The target is the Bacterial toxin 50 domain-containing protein from Ligilactobacillus ruminis.

Target sequence: MAEFQDLKYNDVEKYEKLVDKAFIQNKFNAGEWLDKVNPEKQAWHIQSTVEKGKSYFFDDVDVEALYDKYKMTGTIRKLRSGAKSSDEKIDLFEDRLVGIDIFTGNPVNAMTIKYSKTGAHLILTYYERGN

Starting binder sequence: QVHMSPEELALAKEQQREASRVQQKAEEANDGEELSAERMTELAREAQEAVGAKHGVSAERVYELKQKYIAYVIEEHNAQ

The two are predicted to dock like this:
């Protein structure tokens, strides 16, 4: 009865990541999300082809390698309804000088992987972590 | 080379924290969707004004320090 209150905060986060990894895998298996970078979508966030005013990766960064390294390792953002979105939030403790977050300035400390039926794309960001 | 005094660096970092806070709040209000470049620019200006007012400096000065910090990141990347 009280066993659920004994879960440590760190254990809850690890469990959430495992659940979200399975959720993403199911989307890939069902063909709802394509498990690769969509180069047309990604181009809006690449230095030489970026939409003005957007964050971007430097042209010499291997974005597909970053995708393969980090996909399915974070947590899925929840909508206001409580439903899971198609956005995965990834904390970056390395690979932090890979581009420019035009909004907050750099160095970045996170990225978002946005999944879709036609492939994913990566967006650099920064958010406060309390040090 | 880009040089920042401890005071300049502290102000740039405070702008970064405030901009992050404002962006996160706005994205939550927009059901977590990415904001337009125009909306991001408006929010960035608001963060610069807020930090400037708190520290008795202009929003333009805060913007300059943000750009200086970005220049530092670009220099570090190009040096690799």

Each effect comes from comparing predicted interfaces, so structures and outcomes alike are computed rather than measured.

Round 1 mutates the binder from A to Y at position 19, Q to L at 23 and M to Y at 40. The variant is predicted to bind worse. All three original side chains rest against the target's F103, so the tyrosines may crowd it, but the variant cannot be placed reliably enough to tell. The starting design remains the parent, the best design so far.

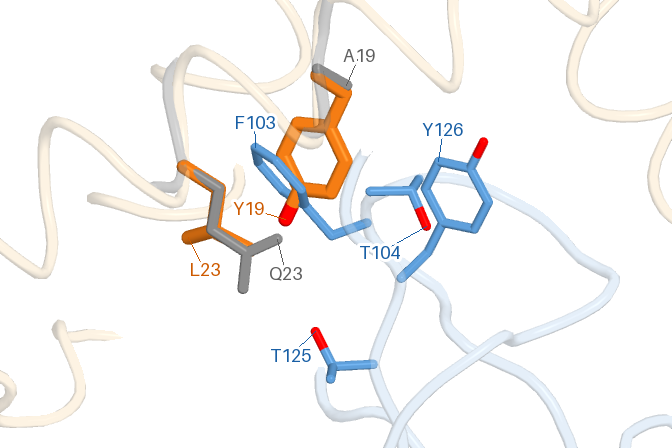
A to Y at 19 and Q to L at 23, overlaid on the parent's pose, with old side chains gray, new ones orange and target F103, T104, T125 and Y126 blue. These views use one predicted model apiece and draw its polar contacts as dashes; only those that persist from model to model count as bonds in the text.

Round 2 changes Q to L at position 15, Q to A at 16 and H to R at 77. Predicted binding is about the same, so the parent stays. Binder R77 turns a hydrogen bond with target D60 into a salt bridge, while the shorter A16 gives up target Y126 and G105. Gains and losses may cancel.

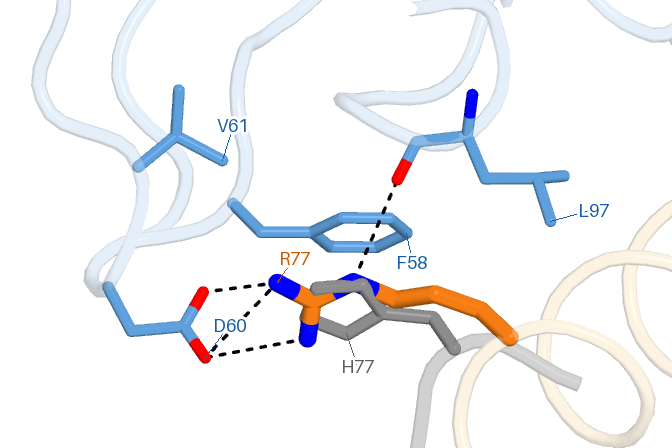
H to R at 77, with target F58, D60, V61 and L97.

Round 3 combines Q to A at position 16, A to K at 50 and H to R at 77. The variant is expected to bind much like the parent and is not kept. Binder position 50 has no lasting target contact with either residue, and R77 again pairs with target D60 without a net gain for the design.

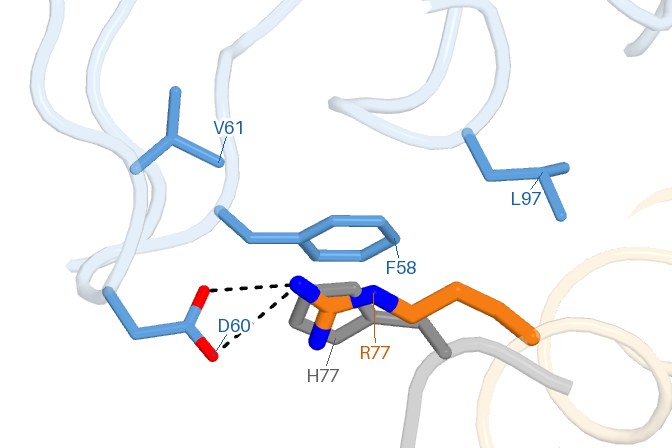
H to R at 77, beside target F58, D60 and L97.

Round 4 tries Q to A at position 16, M to R at 40 and A to V at 44. Predicted binding is essentially unchanged, and the parent stays. Binder R40 and V44 still touch target F103, and R40 adds a salt bridge to target D101. However, binder A19 and Q23 lose F103, suggesting a rearranged interface with no overall advantage.

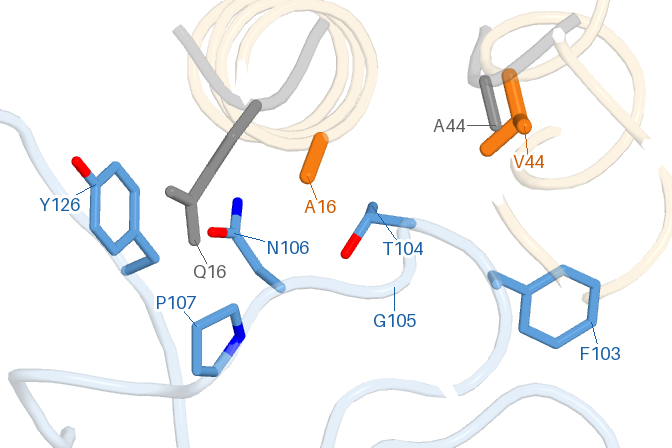
Q to A at 16 and A to V at 44, with target F103, N106 and Y126.

Round 5 changes Q to F at position 23, D to L at 31 and H to F at 77. This is predicted to impair binding and is dropped. No reliable bound structure emerges to explain why, although phenylalanine cannot make the hydrogen bonds that binder H77 forms with target D60 and the L97 backbone.

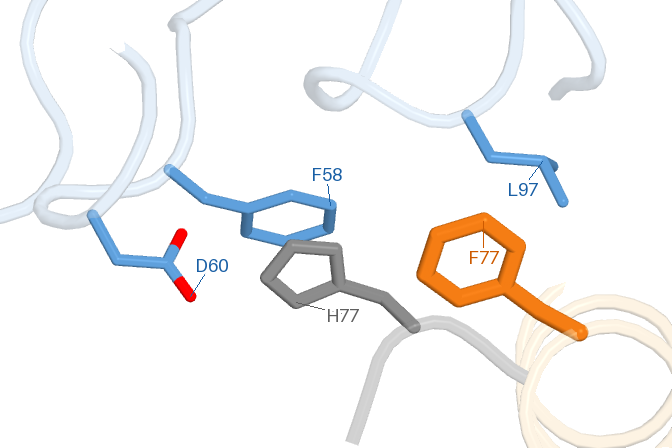
H to F at 77, overlaid on the parent's pose, with target F58, D60 and L97.

Round 6 introduces Q to F at position 15, Q to R at 23 and N to E at 30. The variant is predicted to bind far better and becomes the parent. Binder Q23 only lay against target F103. Arginine, longer and positively charged, keeps that contact, forms a salt bridge with target D101 and hydrogen bonds to target T125 and the Y126 backbone. Binder F15 settles on target T104, which glutamine only grazed, while E30 holds no contact. R23 looks like the main contributor, but no variant isolates it.

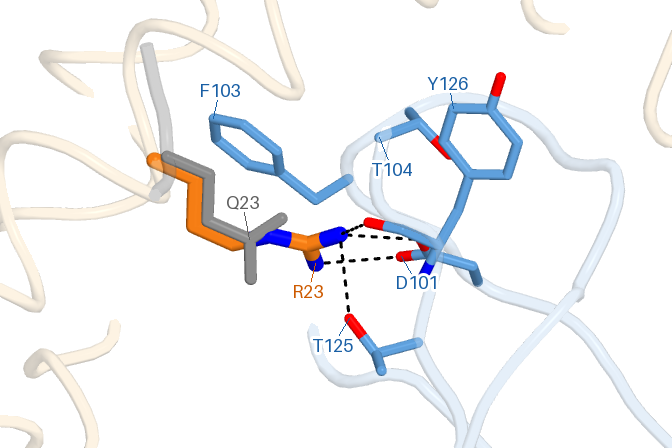
Q to R at 23, with target D101, F103, T125 and Y126.

Round 7 changes R to H at position 17, G to Q at 32 and K to Y at 66. The result is expected to be a much weaker binder and is discarded. Binder Y66 lies against target I102 and F103, and H17 hydrogen bonds to target E128, but binder F15 and A19 both lose target T104. That lost packing may outweigh the additions.

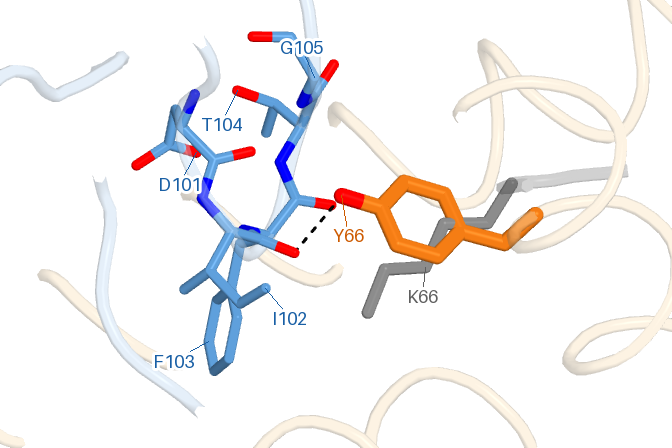
K to Y at 66, with target I102, F103 and G105.

Round 8 makes the mutations F to M at position 15, R to I at 23 and H to R at 77. They are predicted to impair binding greatly and are dropped. Binder M15 lets go of target T104. Short, nonpolar I23 only brushes target F103 and cannot replace arginine's bonds to D101, T125 and Y126, a plausible source of the decline.

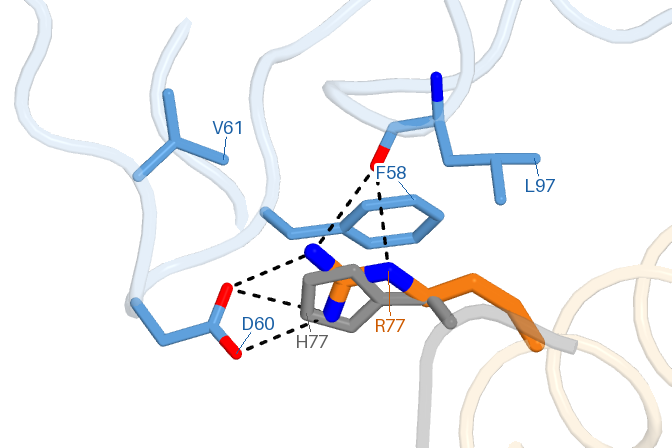
H to R at 77, near target F58, D60 and L97.

Round 9 tests F to A at position 15, A to E at 19 and D to N at 31. This variant is predicted to bind far worse, and the parent stays. Binder E19 keeps alanine's contacts, but A15 no longer reaches target T104. In the parent, binder D31 touches target L79 and forms backbone-mediated hydrogen bonds with R77 and R80, whereas N31 hardly engages that loop. Either loss could matter.

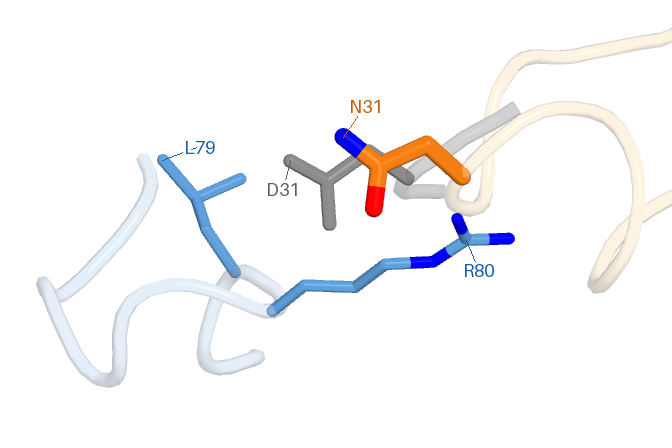
D to N at 31, with target L79 and R80.

Round 10 changes S to G at position 20, M to R at 40 and H to R at 77. The design is expected to be a weaker binder and is set aside. Both arginines preserve their positions' target partners, while binder G20 loses serine's packing against target Y126. Removing that side chain may be the cost, though contacts also slip along the binder's third helix.

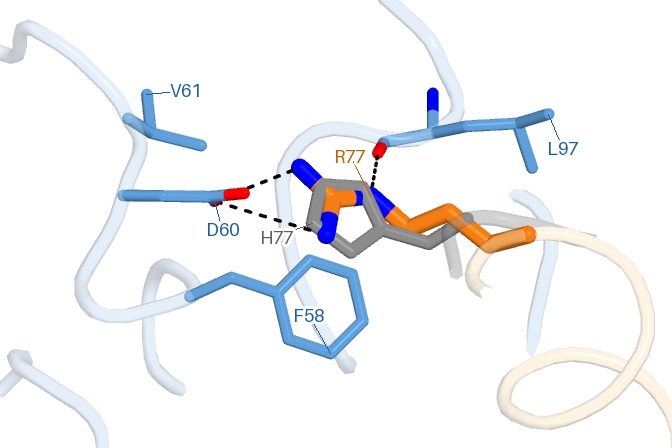
H to R at 77, alongside target F58, D60 and L97.

Round 11 brings Q to H at position 16, A to F at 19 and G to Y at 32. These mutations are predicted to impair binding severely and are not kept. With no dependable bound structure, the cause is uncertain. Binder A19 sits against target F103 and T104, where an aromatic ring may not fit, consistent with round 1.

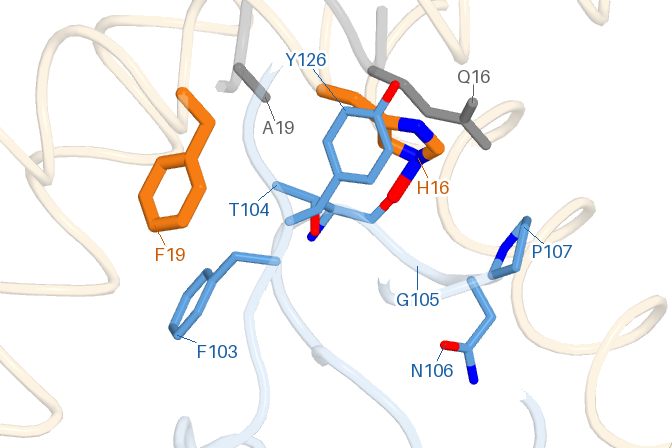
Q to H at 16 and A to F at 19, with target F103, T104, N106 and Y126.

Round 12 changes D to E at position 31, E to H at 34 and L to F at 43. The variant is predicted to bind much worse, so the parent stands. Binder E31 only skims target R77, L79 and R80, H34 loses the salt bridge to target K54, and F43 loses target F103. Keeping charge at 31 or hydrophobicity at 43 appears not to guarantee the fit.

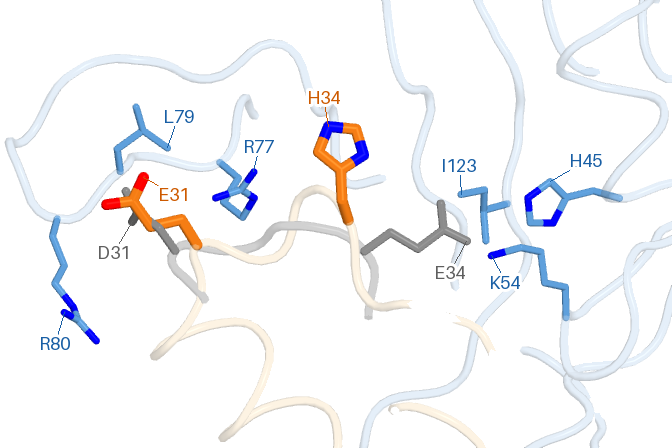
D to E at 31 and E to H at 34, with target K54, R77, L79 and R80.

Round 13 tries E to D at position 14, Q to G at 16 and A to D at 37. The design is expected to be a much stronger binder and becomes the parent. The mutated residues' own contacts do not explain this: neither aspartate holds the target, and binder G16 largely gives up target T104 and N106. Elsewhere, binder S20 gains packing and a backbone hydrogen bond on target E128, and binder Q24 meets target Y127. The first helix may be settling differently.

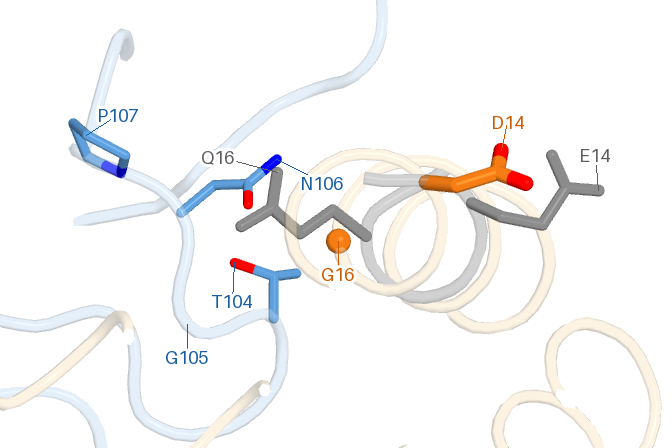
Q to G at 16 and E to D at 14, with target T104, G105, N106 and P107.

Round 14 changes G to H at position 16, R to Y at 23 and E to Q at 28. This combination is predicted to bind far worse and is dropped. Its position on the target is too uncertain to read contacts from, but tyrosine lacks the charge that pairs binder R23 with target D101.

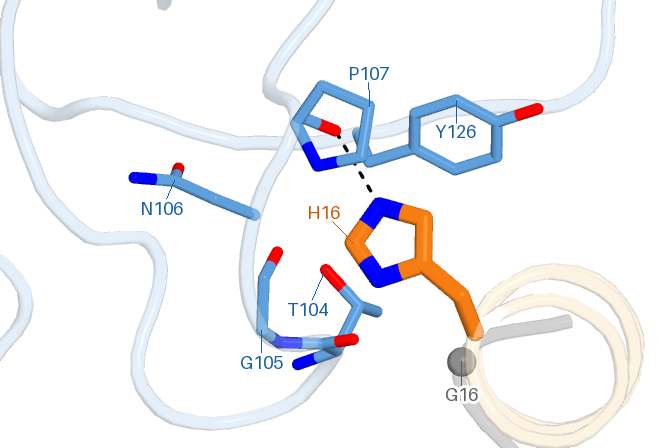
G to H at 16, with target T104, N106 and Y126.

Round 15 combines G to Q at position 16, R to G at 23 and M to K at 40. The mutations are predicted to impair binding sharply, and the parent stays. Binder Q16 gains hydrogen bonds to the target backbone at G105 and P107, and binder K40 still touches target F103. However, G23 loses all of arginine's polar contacts, and binder S20 and Q24 loosen from target E128. These losses seem to dominate.

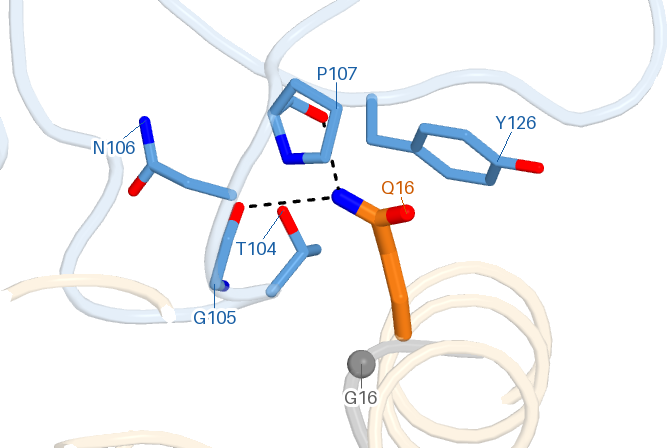
G to Q at 16, with target T104, G105, P107 and Y126.

Round 16 changes G to A at position 16, R to S at 21 and H to R at 77. The variant is expected to be a far weaker binder and is not kept. Binder A16 touches target T104, R77 pairs with target D60, and position 21 stays out of contact. Meanwhile, binder S20 loses its hold on target Y126 and its packing on E128, which suggests a shifted first helix without showing which mutation is responsible.

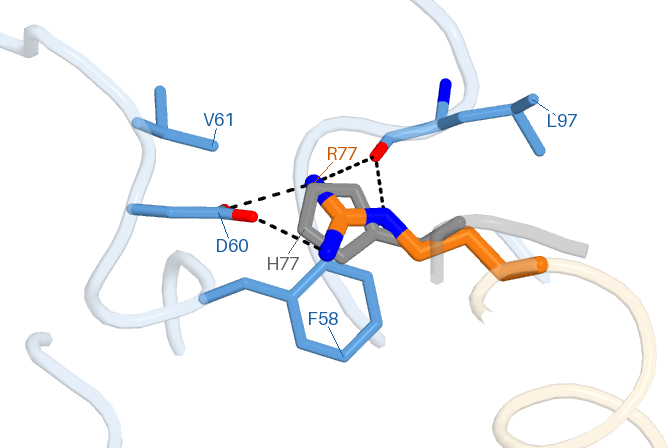
H to R at 77, with target F58, D60 and L97.

The best design overall comes from round 13 and is predicted to bind far better than the start. It carries F15, R23 and E30 from round 6, plus D14, G16 and D37.

Final binder sequence: QVHMSPEELALAKDFGREASRVRQKAEEAEDGEELSDERMTELAREAQEAVGAKHGVSAERVYELKQKYIAYVIEEHNAQ

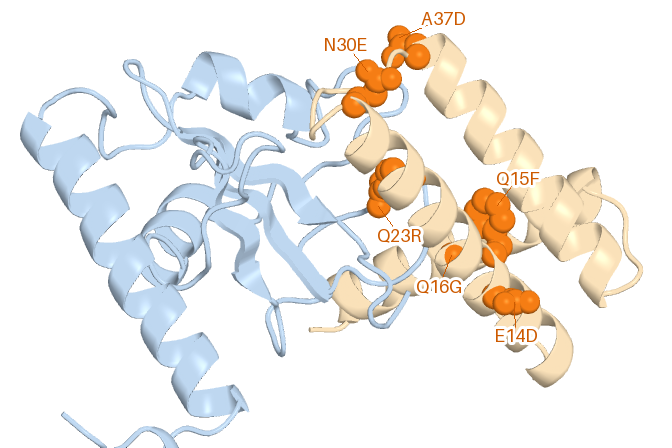
The final complex, with the target pale blue, the binder pale orange and side chains that differ from the start as orange spheres.

The predictions favor a binder that surrounds target F103 with small or aliphatic side chains (A19, M40, L43 and A44) and lays F15 against target T104. They favor arginine at binder position 23, reaching target D101, T125 and Y126, and polar S20 and Q24 along target Y126 to E128. Glycine at binder position 16 seems to suit this arrangement, though it is never tested alone.

Around that center, the favored design sets D31 against target R77, L79 and R80, and acidic E34 opposite target K54. Its hydrophobic I70, V73 and I74 cover target I100, while its H77 hydrogen bonds to target D60, where arginine shows no predicted advantage.

Because the mutations come in groups, the warnings are inferences. The predictions argue against aromatic rings at binder position 19, replacing F15 or R23, removing the S20 side chain, and disturbing D31, E34 or L43.